# Fitting a nanobody to a helical face of IscX

A protein surface that mixes hydrocarbon with charge poses a chemical problem: a binder has to cover the greasy side chains without cutting the charged ones off from water or a polar partner. The site on the Fe-S cluster assembly protein IscX, from Anaerolineae, was such a surface. Its helical part interspersed leucines, valines and a methionine with arginine and glutamates, and a largely polar loop lay alongside.

Target sequence: MSHQPDCEPLTWEGTHALALALHEAHPQVNLDEVSLEQLRQWVLALPCFVDDPALAHEGLLMAVLREWLEIVLEEAVSR

Starting nanobody (VHH): QVQLQESGGGLVQAGGSLRLSCAASGTIGRIGNAGWYRQAPGKERELVAGILSTGPGLYADSVKSRFTISRDNAKNTVYLQMNSLKPEDTAVYYCAAELKSDPYKFYWGQGTQVTVSS

Predicted structure:
């Protein structure tokens, strides 16, 4: 199966979409243990990520991390 | 199982402030990721604010700039500072947290009532 399911291109500006993809890839993450450099590396490893690695600013990474935390905390409501 | 305890709720006039505390008792371990949630009568419980152990917070749009989540890791406590309160903030407020030793289980408090009168 060399062809994967279609996926939307992921870019730094799509912070919510990045967070969803990260959560799918790391469903048992402990966000307290994730540094911004680890987060950057995980974003760059996403199969659908197509943006320039050099554009990863701390502010963008913090926005992605906040979106990811929101996903985790909203899951707590539905459990 | 009641292992988190909220305090600081009460009755306050619109425009006023309250500070909620969420303390972990005894043997449950150190608080990791945490959130404050609220539930008004007839509504679903909703996330109000969240915080990582390293300090960054997030907020629902309805409370941005008015509420501040913070933590004191030495006291194993999470806070919600609520300023410029409005009647629509009236709800039971709950805290929930993961423990660092068990990051996939959320522990919930029993809730504290906040009532904002106009």
């Amino acid at each position: 199966m060399s062809h994967q399911p279609d996926c939307e291109p992921l870019t730094w500006e799509g912070t919510h979409a990045l967070a969803l993809a990260l959560h799918e890839a790391h469903p048992q993450v402990n966000l307290d243990e994730v540094s911004l450099e680890q987060l950057r590396q995980w974003v760059l490893a996403l199969p659908c990520f197509v943006d320039d690695p050099a554009l990863a600013h701390e502010g963008l990474l913090m926005a992605v991390l906040r979106e990811w935390l929101e996903i985790v905390l909203e899951e707590a409501v539905s459990r | 199982q009641v292992q988190l305890q909220e305090s600081g709720g009460g009755l306050v006039q619109a425009g006023g402030s309250l500070r909620l505390s969420c303390a972990a008792s005894g043997t449950i371990g150190r608080i990791g990721n945490a959130g404050w949630y609220r539930q008004a009568p007839g509504k679903e419980r909703e996330l109000v604010a969240g915080i990582l152990s390293t300090g960054p917070g997030l907020y629902a749009d309805s409370v941005k700039s008015r509420f501040t989540i913070s933590r004191d890791n030495a006291k194993n406590t999470v806070y919600l500072q609520m300023n410029s309160l409005k009647p629509e903030d009236t709800a039971v407020y709950y805290c929930a947290a993961e423990l660092k030793s068990d990051p996939y289980k959320f522990y919930w408090g029993q809730g504290t009532q906040v009532t904002v009168s106009s």

All structures and binding effects described here were computed, and none should be taken as an experimental result. Residues are numbered sequentially along each chain, without an antibody numbering scheme.

Initially, the nanobody's CDR2 lay against the target's M62, L65 and L69, while CDR3 reached from Q28 and N30 in the target's loop to A76 on its helix. Framework residues Y37, L47 and W108 met the target around L73 and V77. Every replacement was made in the nanobody, and each variant was compared with the template, meaning the best design up to that point.

## P56V

P56, in CDR2, rested against the target's M62. Replacing it with valine improved predicted binding, and this variant became the template.

V56 kept the M62 contact and also reached the target's R66. A small branched side chain probably suited both the methionine and the hydrocarbon stretch of the arginine.

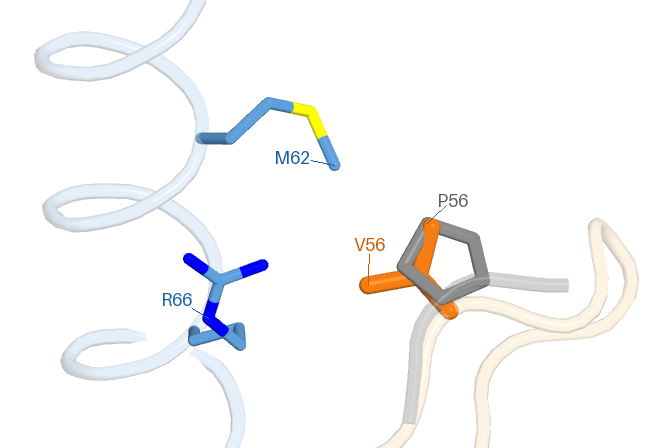
P56V beside the target's M62 and R66, with the old side chain gray, the new one orange and target residues blue. The close-ups each come from a single predicted structure, whose polar contacts are dashed; the text counts only contacts that most of the models share.

## P103A

The CDR3 proline at 103 lay against the target's N30. With alanine there, predicted binding was essentially unchanged, so the template stayed.

A103 still touched N30, suggesting that this contact did not require the proline ring.

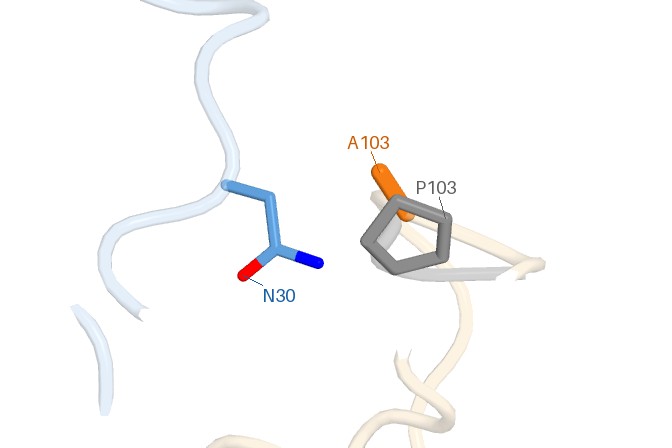
P103A with the target's N30.

## A34G and V56W

A34 in CDR1 only grazed the target's L73, while V56 sat against M62 and R66. The modelled interaction got much weaker, and neither replacement was kept.

No reliable bound arrangement emerged, leaving no new contacts to interpret. Tryptophan may have been too large for the valine's place, or glycine may have loosened CDR1.

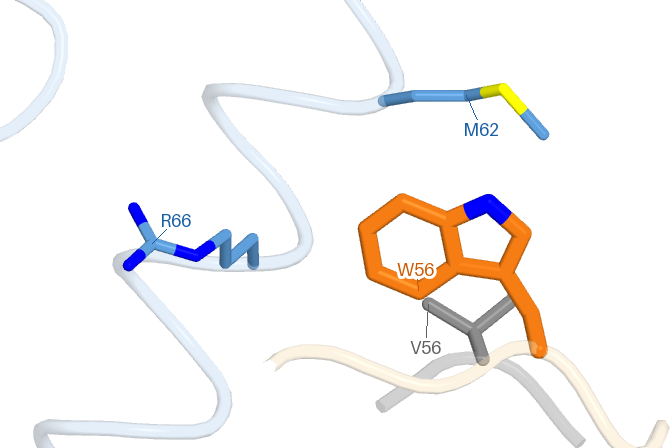
V56W with the target's M62 and R66.

## Y104G

Y104 in CDR3 leaned on the target's Q28 and hydrogen-bonded to its backbone. Removing the side chain left predicted binding about the same, and the template was retained.

G104 had no persistent contact with the target. The tyrosine apparently contributed little on balance, perhaps because a hydrogen bond on an exposed loop merely substitutes for one to water.

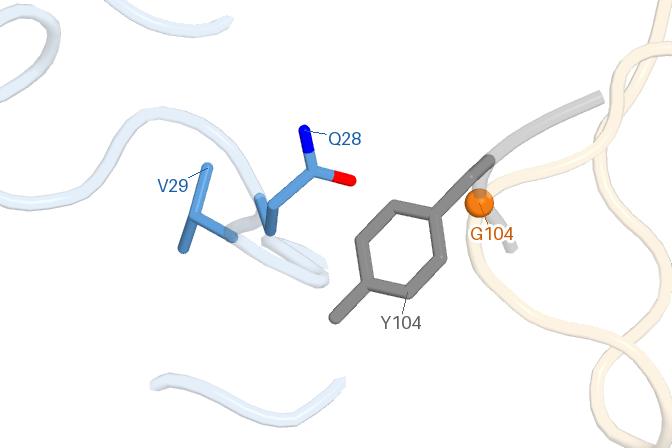
Y104G with the target's Q28 and V29.

## L52N and F106Y

L52 in CDR2 nestled against the target's L31, L65 and L69, and F106 in CDR3 covered V72, L73 and A76. Predicted binding was reduced, and the pair was dropped.

N52 only skimmed L31, D32 and L69, while Y106 kept L73 and A76 but lost V72. Both replacements brought polar groups to hydrophobic patches. The loss of leucine packing seemed the likelier cause, although the two effects were not separated.

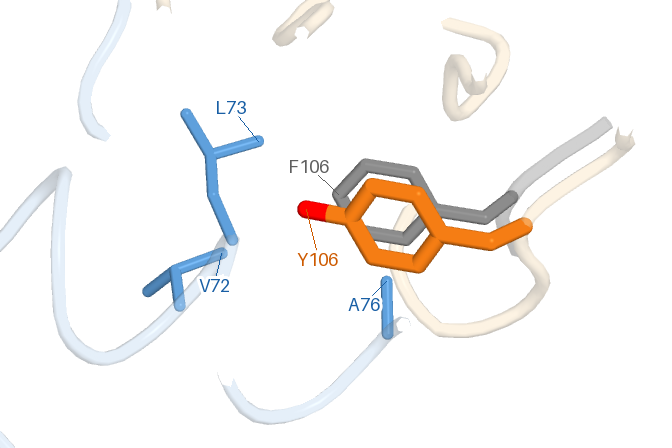
F106Y with the target's V72, L73 and A76.

## G57V

G57, in CDR2, had only a glancing contact with the target's R66. Valine made no appreciable difference to predicted binding and was not adopted.

V57 was just as marginal a neighbour of R66, so the added hydrocarbon presumably found little to cover.

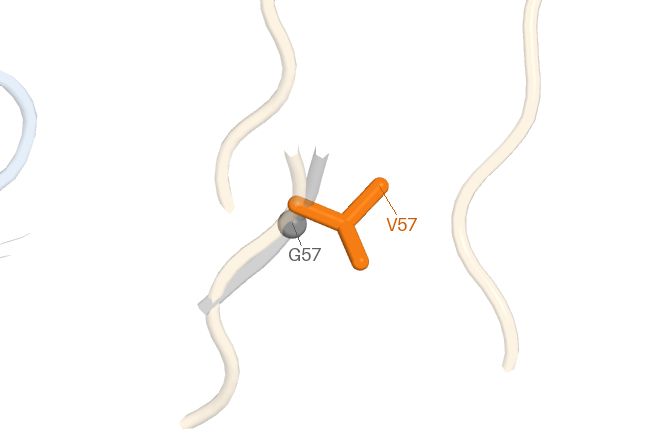
G57V, with no target residue near enough to be drawn.

## G50K and F106L

G50 in CDR2 lay just within reach of the target's L69 and L73, and F106 rested on V72, L73 and A76. This variant was set aside after a large reduction in predicted binding.

It could not be placed on the target with confidence. Lysine may have forced a long, charged side chain into a tight hydrophobic space, though losing the broad phenyl ring at 106 could also have mattered.

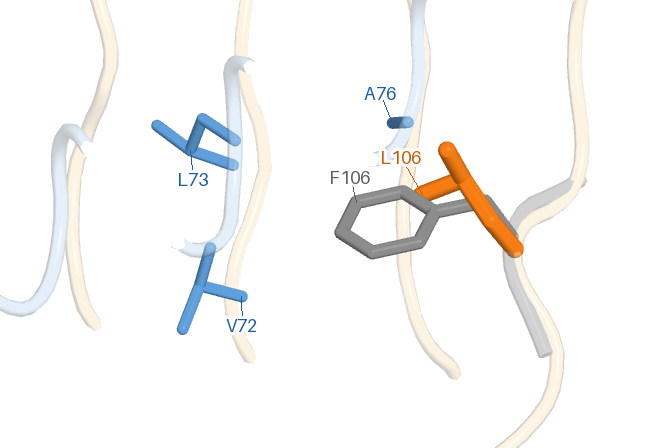
F106L with the target's V72, L73 and A76, the variant laid onto the earlier design's pose.

## S53R and V56W

S53 in CDR2 hydrogen-bonded to the target's D32 through both backbone and side chain, and V56 contacted M62 and R66. The modelled interaction became far weaker, so the template stood.

Again there was no dependable pose. Both variants containing W56 had now behaved this way, which pointed toward excess bulk at 56, although each carried another replacement.

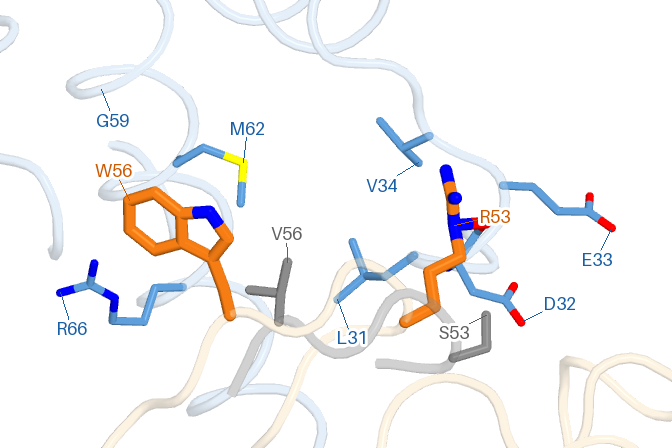
V56W and S53R with the target's L31, D32, E33, V34, G59, M62 and R66.

## L58T and Y104Q

L58 in CDR2 lay across the target's L69 and E70, while Y104 touched Q28 and bonded to its backbone. Together the replacements improved predicted binding, and both entered the template.

T58 preserved the L69 and E70 contacts. Q104 stayed against Q28 and hydrogen-bonded to the backbone of the target's Q28 and V29, and the nanobody's L47 gained contact with E70. Threonine may have suited a boundary between hydrocarbon and charge, and a flexible amide may have fitted the loop backbone. Neither could be credited alone.

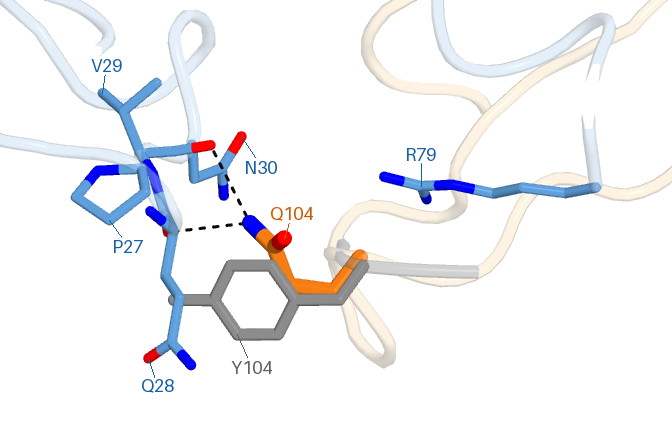
Y104Q with the target's P27, Q28, V29, N30 and R79.

## N33Y

In this template, N33 of CDR1 rested on the target's L69. Predicted binding held roughly level with tyrosine, which was not carried forward.

Y33 spread over L69, V72 and L73, and its backbone bonded to D32. Elsewhere, the nanobody's P103 left N30, and hydrogen bonds were lost from G57 to R66 and from Q104 to Q28. Local gains may have been cancelled by a shift in how the nanobody sat.

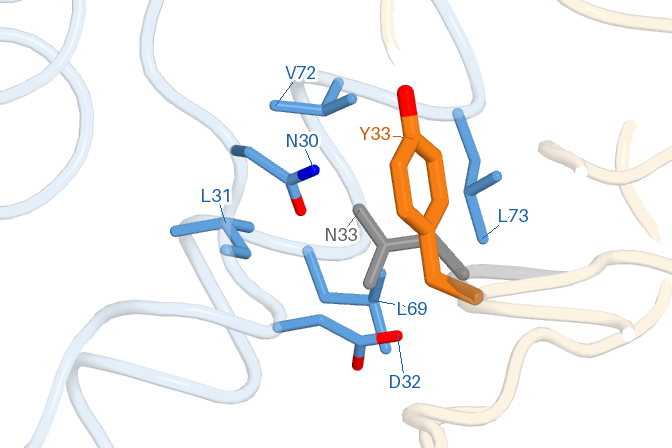
N33Y with the target's N30, L31, D32, L69, V72 and L73.

## G35W and P103S

G35 in CDR1 brushed the target's L73, and P103 contacted N30. Predicted binding fell sharply, and both replacements were discarded.

No trustworthy complex was obtained. Since position 103 had tolerated alanine, the stronger suspect was tryptophan, which probably lacked room between the nanobody and the helix.

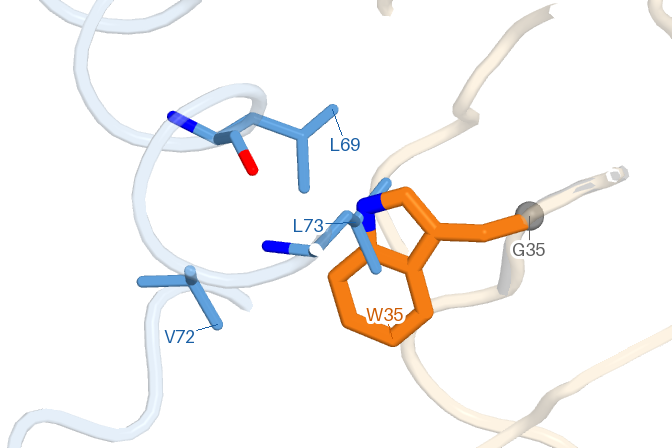
G35W with the target's L69, V72 and L73, the variant laid onto the earlier design's pose.

## G32S and V56R

The nanobody's G32, in CDR1, scarcely reached the target's D32, while V56 lay against M62 and R66. A much weaker modelled interaction left the template in place.

R56 still touched M62 but brought its positive charge close to the target's R66. S32 pressed against D32, and the nanobody's S53 lost its backbone bond to that aspartate. Repulsion and crowding could both have contributed.

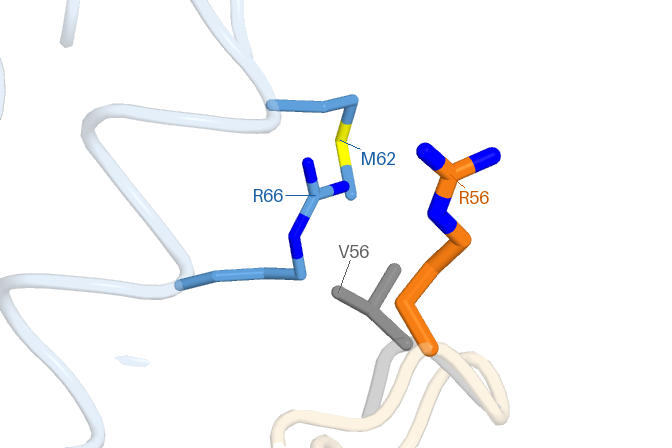
V56R with the target's M62 and R66.

## A34N and S53M

A34 was in faint contact with the target's L73, and S53 was hydrogen-bonded to D32. The modelled interaction got weaker, and the variant was not kept.

N34 remained marginal. M53 retained the backbone bond and lay against D32, but lacked the serine's hydroxyl. The nanobody also lost V56's contact with R66 and Q104's bond to Q28. The missing hydroxyl, the larger residue at 34 or the accompanying rearrangement might have been responsible.

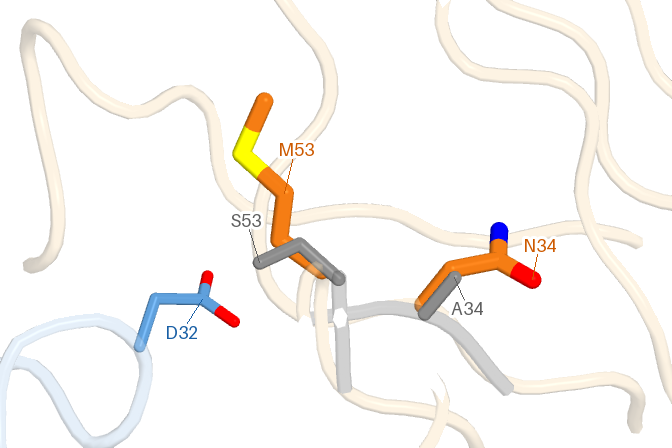
S53M and A34N with the target's D32.

## N33I and G57A

N33 touched the target's L69, and the backbone of G57 hydrogen-bonded to R66. The modelled interaction got stronger, making this variant the new template.

I33 contacted the target's L31, D32 and L73, whereas A57 only grazed R66. Isoleucine plausibly bridged the leucines of loop and helix with less bulk than tyrosine. Alanine's contacts explained no gain, although it may have stiffened CDR2, and its share remained unknown.

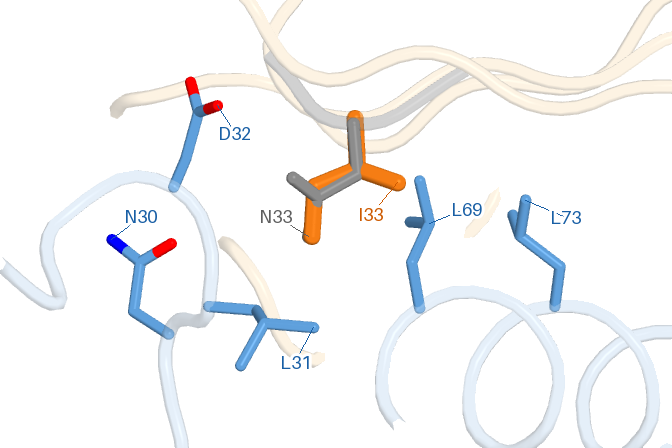
N33I with the target's N30, L31, D32, L69 and L73.

## G32N and G50S

Both glycines approached the target only lightly, G32 near D32 and G50 near L69 and L73. Predicted binding was greatly reduced, so the glycines stayed.

N32 now pressed on D32 and S50 on both leucines, while the nanobody's P103 lost N30. Closer contact was therefore no guarantee of a better fit. Each glycine had now been replaced in two paired variants, always with a large predicted loss, suggesting that these positions needed to stay small or flexible.

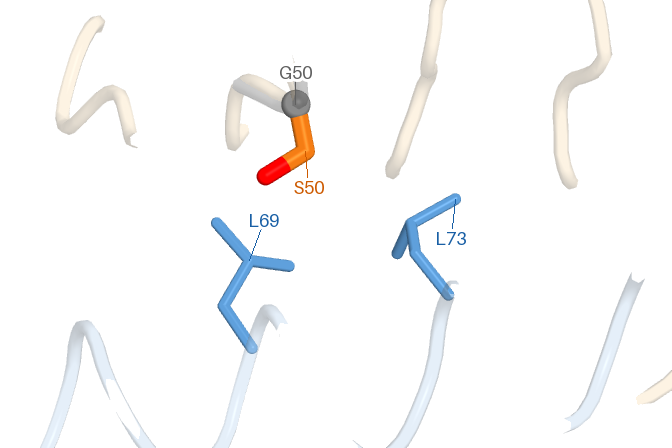
G50S with the target's L69 and L73.

## S53R and K100V

S53 hydrogen-bonded to the target's D32, and K100 in CDR3 lay at the fringe of N30 and D32. Predicted binding came out about the same, and the template was left as it was.

R53 kept the backbone bond and rested against D32 without an evident salt bridge, while V100 made no lasting contact. The nanobody's I33 exchanged its packing against D32 for a backbone hydrogen bond. The serine hydroxyl thus appeared dispensable here, and arginine's tolerance strengthened the case against W56 in their earlier pairing.

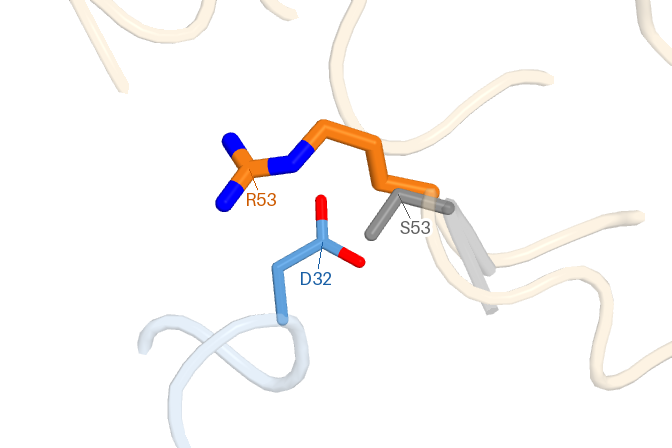
S53R with the target's D32.

## What the target wants from a binder

The best design carried N33I, P56V, G57A, L58T and Y104Q. Its predicted binding was much improved over the start, and its interface was modelled with confidence.

Final nanobody: QVQLQESGGGLVQAGGSLRLSCAASGTIGRIGIAGWYRQAPGKERELVAGILSTGVATYADSVKSRFTISRDNAKNTVYLQMNSLKPEDTAVYYCAAELKSDPQKFYWGQGTQVTVSS

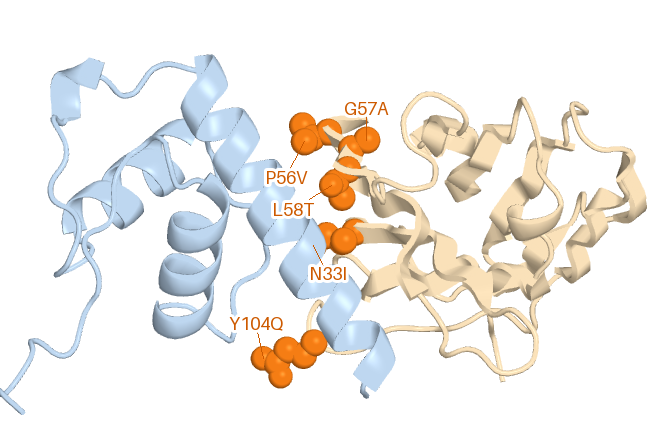
The final complex, with the target pale blue, the nanobody pale orange and side chains that differ from the start as orange spheres.

The predictions favored hydrophobic cover for the target's nonpolar face: L52 against L31, L65 and L69, I33 between L31 and L73, and F106 over L73 and A76. Framework residues Y37, L47 and W108 extended that cover toward V77, with Y37 also bonding to the backbone of L73, although none of these was varied.

Toward the edges, the predictions favored modest side chains, with valine at 56 beside the target's M62 and R66 and threonine at 58 beside L69 and E70. The backbone bond from position 53 to the target's D32 persisted with serine, methionine and arginine. Positions 57, 103 and 104 tolerated some variety, and Q104 ended up simply resting against Q28.

The predictions argued against bulk or positive charge at 56, polar groups at 52 and 106, and replacing the glycines at 32, 35 and 50. These cautions came from paired replacements, so they were less certain than the clearest single lesson: a compact branched side chain at 56 improved predicted binding.